The target is coronafacic acid synthetase from Actinomycetes. Its site is a largely nonpolar surface of helices and loops, rich in alanine and glycine and bordered by arginines.

Target sequence: MITGSALVETDDPGTVGRRVPGVYADPVAWLMAETVAAALENCGDAAPDRPEEVGVIGVSERATRHTLRALAGSVPGGRISPMRFAGAGAGSLVGVVCSAFGFHGPVSMLPMPLTPAVPLTRALCGDWLLGDPPSAAHVLVVTHEVDDEGKHRAHCLVVSGPTPTRRPRRT

Starting minibinder, 70 residues: DDDDNFGFDHPSDLNYMDEEDLAIVLYLYSLYVAQYGPSKKLEKVIEEAKKILKEKYGYTEEEIEKVINQ

All structures and effects described here come from computation rather than experiment. Each step mutates the binder and is compared with the running best.

Evaluate tyrosine in place of Asp9: better binder, worse binder, or equivalent?

Prediction: A far better binder. The loop aspartate only grazes target Gly91, whereas tyrosine hydrogen-bonds to target Thr64 and lies against Gly89, Ala90 and Pro111. A ring with a polar tip probably suits this uncharged patch better than a short carboxylate. The mutation is carried forward.

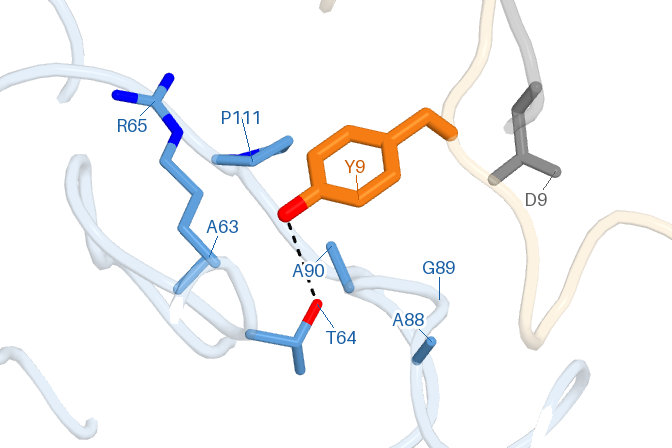
Tyrosine (orange) in place of Asp9 (gray, overlaid from the old binder), with target residues including Thr64, Gly89, Ala90 and Pro111 in blue. These views use one predicted model apiece and draw its polar contacts as dashes; the text follows the consensus of the predictions, so the two can differ.

Should we expect phenylalanine in place of Gly7 to leave binding intact, or change it?

Prediction: Change it, for the better. Glycine makes only glancing contacts. Phenylalanine rests on target Ala86, Gly91 and Ser92, and its backbone hydrogen-bonds to those of Ala90 and Gly91. A sizeable side chain may help seat the loop against these small residues. This becomes the running best.

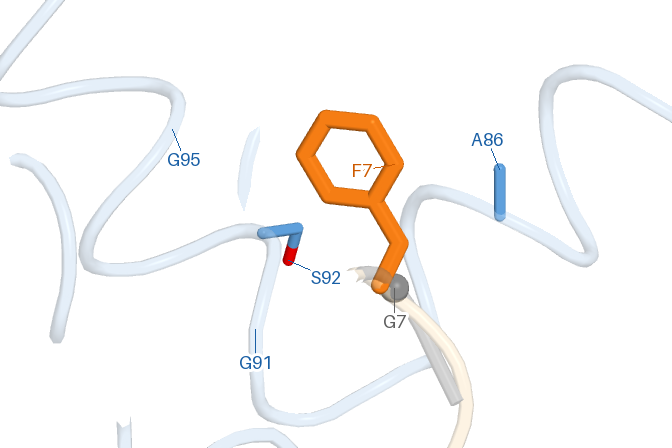
Phenylalanine in place of Gly7, with target Ala86, Gly91, Ser92 and Gly95.

Does it cost any binding to put tyrosine in place of Phe7, phenylalanine in place of Tyr9, asparagine in place of Tyr16 and proline in place of Tyr36?

Prediction: Yes, a great deal. Hydrogen bonds disappear between position 7 and target Ala90 and Gly91, between position 9 and target Thr64, and between position 36 and target Ile80. Asn16 still meets target Met112 and Pro113. No single mutation can be blamed, and all are dropped.

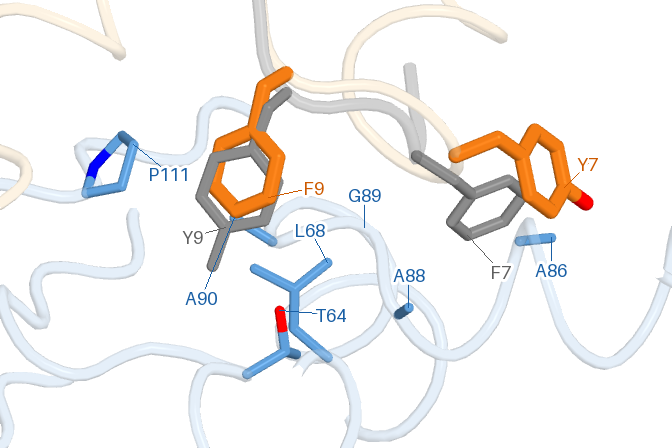
Phenylalanine in place of Tyr9 and tyrosine in place of Phe7, with target Thr64, Ala86, Ala90 and Pro111.

What's the binding verdict on lysine in place of His10, phenylalanine in place of Tyr32, serine in place of Ala34 and serine in place of Lys41?

Prediction: Favorable, with stronger binding. Phe32 keeps the tyrosine's contacts with target Ile80, Pro82 and Phe85. Lys10 just reaches target Met109, while positions 34 and 41 still have no lasting contact. Binder Phe7 adds target Gly95. These small shifts do not reveal which mutation helps, and all four join the running best.

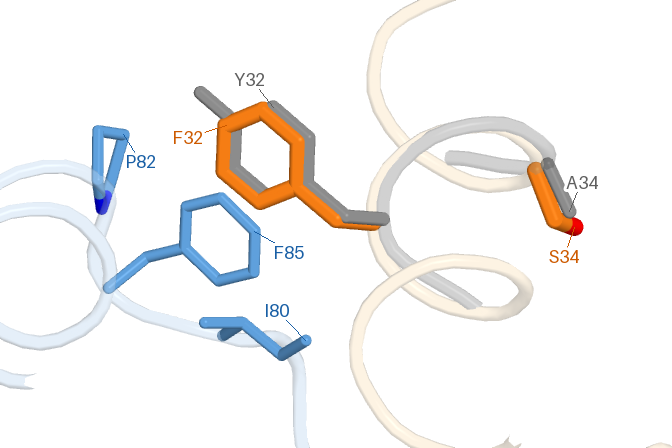
Phenylalanine in place of Tyr32 and serine in place of Ala34, with target Ile80, Pro82 and Phe85.

What happens to target engagement with proline in place of Tyr9, asparagine in place of Tyr16, and arginine in place of both Tyr27 and Tyr36?

Prediction: Probably much weaker engagement. Pro9 keeps none of the tyrosine's contacts, and neighboring Phe7 loses its backbone hydrogen bonds. Asn16 lets go of target Pro113, Arg27 only skims target Ala72, and Arg36 brings positive charge near target Arg79. Loop disruption and repulsion may both contribute. The set is discarded.

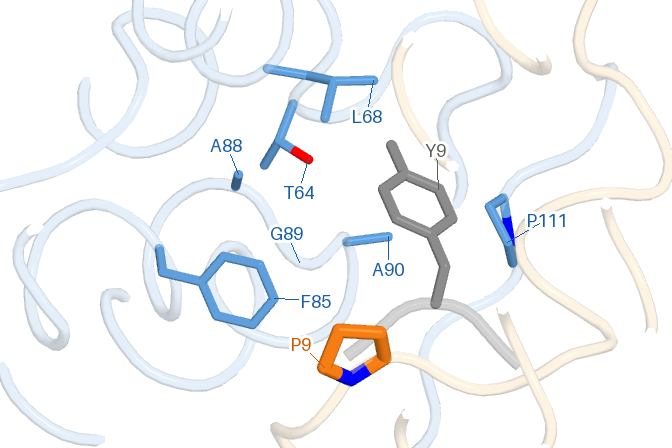
Proline in place of Tyr9, with target Thr64, Leu68, Gly89, Ala90 and Pro111.

Evaluate leucine in place of Phe7: better, worse, or equivalent?

Prediction: Equivalent. Leucine gives up packing against target Ala86, Gly91 and Gly95 but retains Ser92 and the backbone hydrogen bonds, suggesting that those bonds matter more than the ring. Phe7 stays.

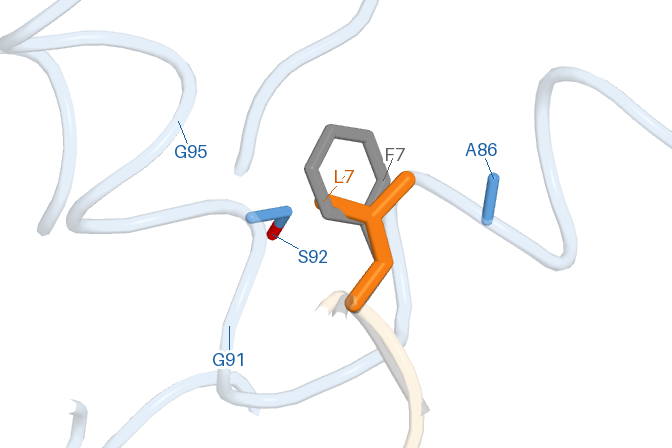
Leucine in place of Phe7, with target Ala86, Gly91, Ser92 and Gly95.

Should we expect glutamine in place of Glu20 to preserve binding, or change it?

Prediction: Preserve it. On the binder's second helix, a salt bridge to target Arg69 becomes a hydrogen bond. A neutral partner seems sufficient, perhaps because binder Asp21 also pairs with that arginine. Glu20 is retained.

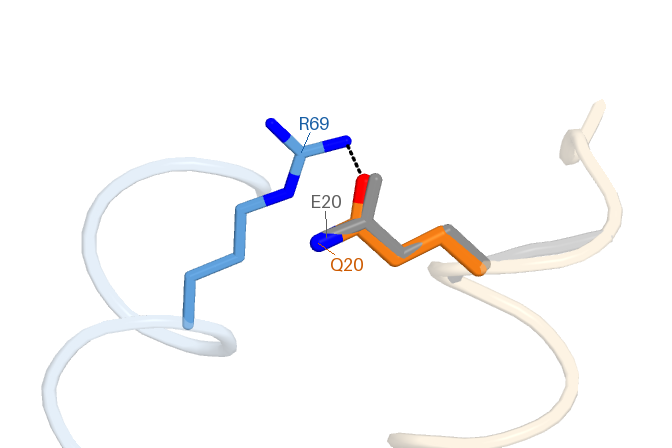
Glutamine in place of Glu20, with target Arg69.

Does glutamine in place of Phe8 cost us anything in binding?

Prediction: Yes, binding weakens. The loop phenylalanine lies against target Phe85 and Ala86, while glutamine merely brushes Gly89, Ala90 and Gly91. Binder Phe7 also loses target Gly95. A polar amide is probably a poor substitute on this hydrophobic patch, and Phe8 stays.

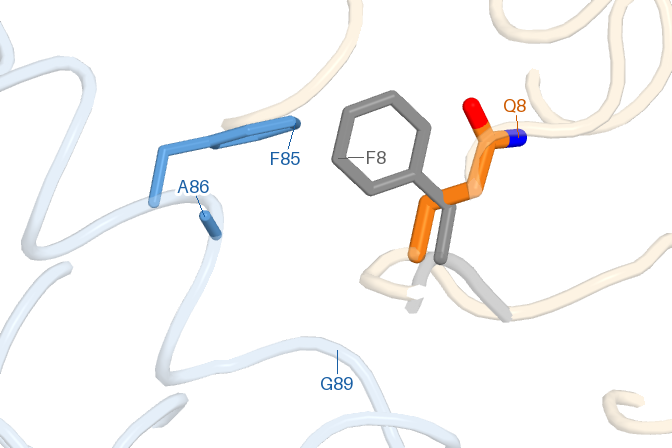
Glutamine in place of Phe8, with target Phe85, Ala86 and Gly89.

What's the binding verdict on methionine in place of Tyr36?

Prediction: Indifferent, with no real change. Tyrosine hydrogen-bonds to target Arg79 and the Ile80 backbone and rests on Pro82. Methionine keeps only a faint touch on Pro82, so these interactions appear dispensable. The running best is unchanged.

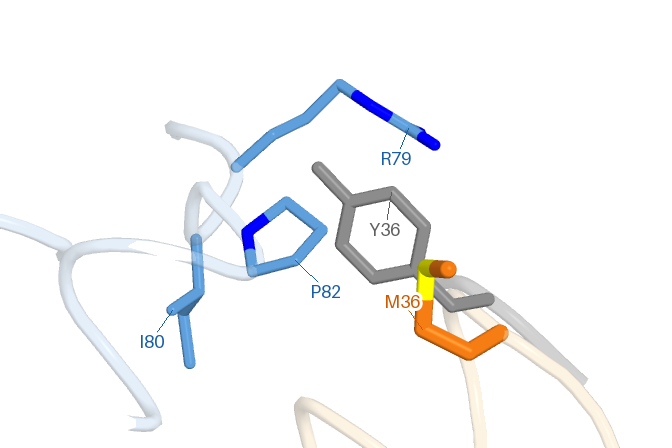
Methionine in place of Tyr36, with target Arg79, Ile80 and Pro82.

What does methionine in place of Tyr27 mean for target engagement?

Prediction: Probably no change. Both side chains reach from the second helix to target Ala72, whose methyl group presumably needs only a nonpolar neighbor. Tyr27 remains.

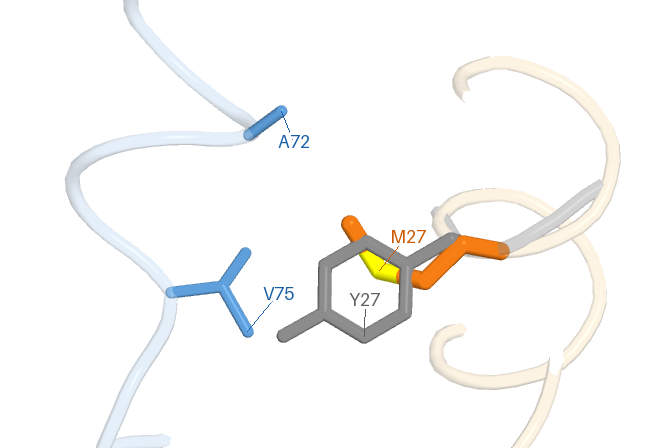
Methionine in place of Tyr27, with target Ala72 and Val75.

Evaluate leucine in place of Tyr9: better, worse, or equivalent?

Prediction: A worse binder. Leucine keeps target Gly89 but loses Leu68, Ala90, Pro111 and the hydrogen bonds to Thr64. Binder Phe7 also loses its backbone bonds, and a new salt bridge from binder Asp18 to target Arg69 does not compensate. Tyrosine's reach and hydroxyl seem to anchor the surrounding loop, and it is kept.

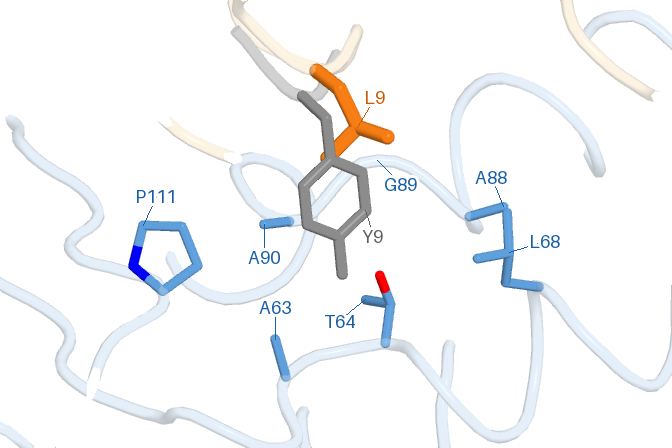
Leucine in place of Tyr9, with target Thr64, Leu68, Gly89, Ala90 and Pro111.

Should we expect binding to hold or change with isoleucine in place of Asp21, proline in place of Val25, phenylalanine in place of Leu31 and serine in place of Gln35?

Prediction: Change, much for the worse. Beforehand, Asp21 forms salt bridges with target Arg65 and Arg69, Val25 meets target Leu68, and Leu31 and Gln35 both contact target Ile80. The variant cannot be placed reliably, so its contacts are unknown. Lost charge pairing and a proline within the helix are plausible causes, though neither is isolated. None is adopted.

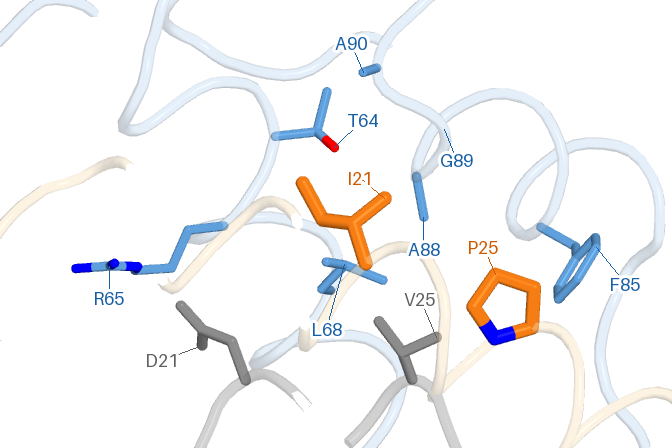
Isoleucine in place of Asp21 and proline in place of Val25, overlaid on the earlier pose, with target Thr64, Arg65, Leu68 and Phe85.

Does tyrosine in place of Ile24 cost any binding?

Prediction: No cost; binding holds. Either residue contacts target Leu68, Arg69 and Ala72, so the extra bulk apparently fits without adding much. Ile24 stays.

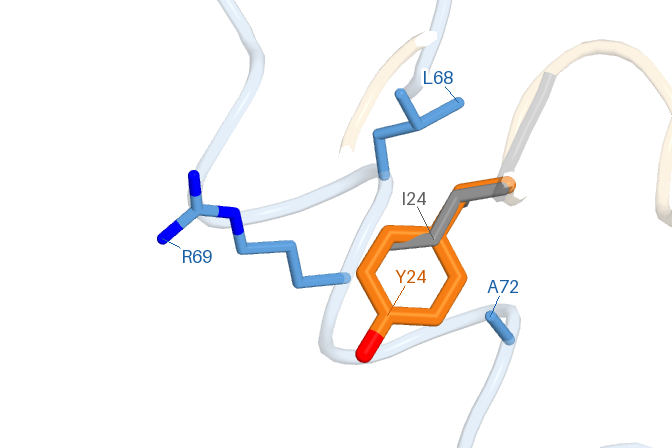
Tyrosine in place of Ile24, with target Leu68, Arg69 and Ala72.

What's the binding verdict on tyrosine in place of Phe7 alone?

Prediction: No real change. Tyrosine preserves the packing and the backbone bonds to target Ala90 and Gly91. This mutation by itself therefore does not explain the large loss in the third step. Phe7 is retained.

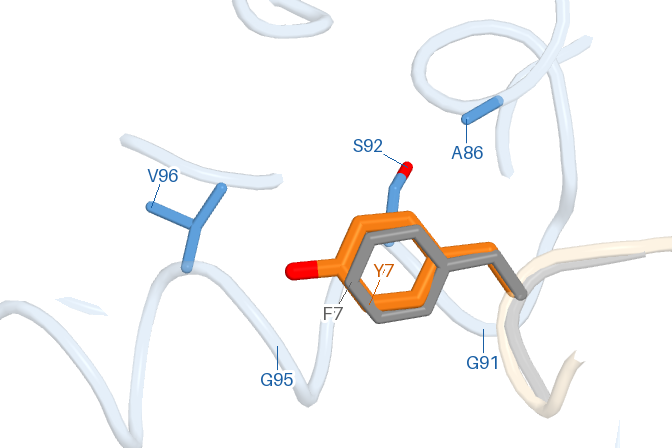
Tyrosine in place of Phe7, with target Ala86, Gly91, Ser92 and Gly95.

How does valine in place of Ile24 affect target engagement?

Prediction: Probably no change. The shorter valine keeps target Leu68 but loses Arg69 and Ala72, while binder Asp18 gains a salt bridge to Arg69. The position seems tolerant of size, and the running best stands.

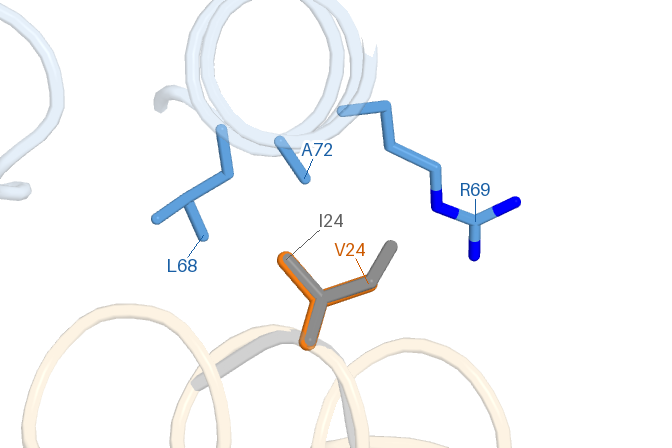
Valine in place of Ile24, with target Leu68, Arg69 and Ala72.

Evaluate asparagine in place of Gln35: better, worse, or equivalent?

Prediction: Equivalent. The shorter amide still lies against target Arg79 and hydrogen-bonds to the Ile80 backbone, so either length appears adequate. Gln35 stays.

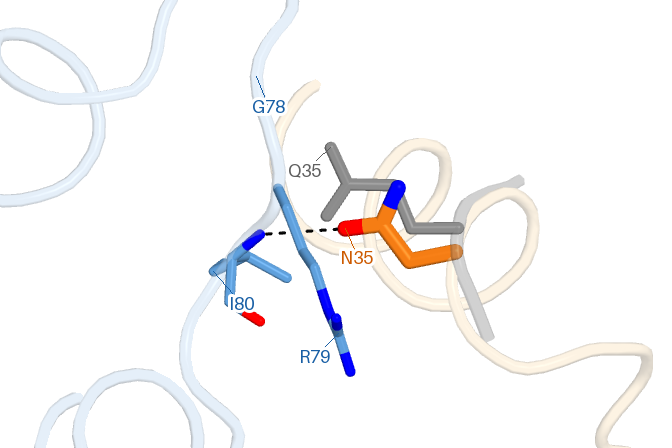
Asparagine in place of Gln35, with target Gly78, Arg79 and Ile80.

The overall best design comes from the fourth step and is predicted to bind far better than the start. It carries the new residues Phe7, Tyr9, Lys10, Phe32, Ser34 and Ser41.

Final sequence: DDDDNFFFYKPSDLNYMDEEDLAIVLYLYSLFVSQYGPSKSLEKVIEEAKKILKEKYGYTEEEIEKVINQ

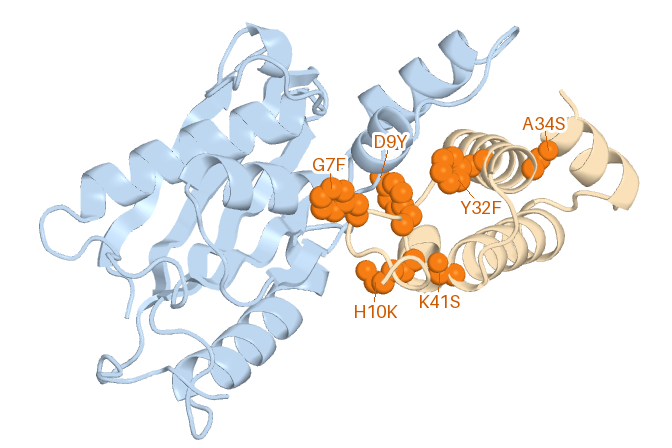
The final complex, with the target pale blue, the binder pale orange and side chains that differ from the start as orange spheres.

The predictions favor a binder loop fitted closely to the target's glycines and alanines. Position 9 does best with tyrosine, which combines packing with hydrogen bonds to target Thr64. Position 8 prefers hydrophobic phenylalanine to glutamine beside target Phe85. Position 7 accepts phenylalanine, leucine or tyrosine, with its backbone bonded to target Ala90 and Gly91.

Along the second helix, the favored design sets nonpolar residues 24, 25, 28, 31 and 32 against the target surface running from Leu68 to Phe85, and pairs binder Asp21 with target Arg65 and Arg69. Binder positions 20, 24, 27, 35 and 36 tolerate the single mutations tried. The predictions argue against glycine at 7, glutamine at 8, aspartate or leucine at 9, and combinations that introduce proline at the interface while stripping away hydrogen bonds or salt bridges.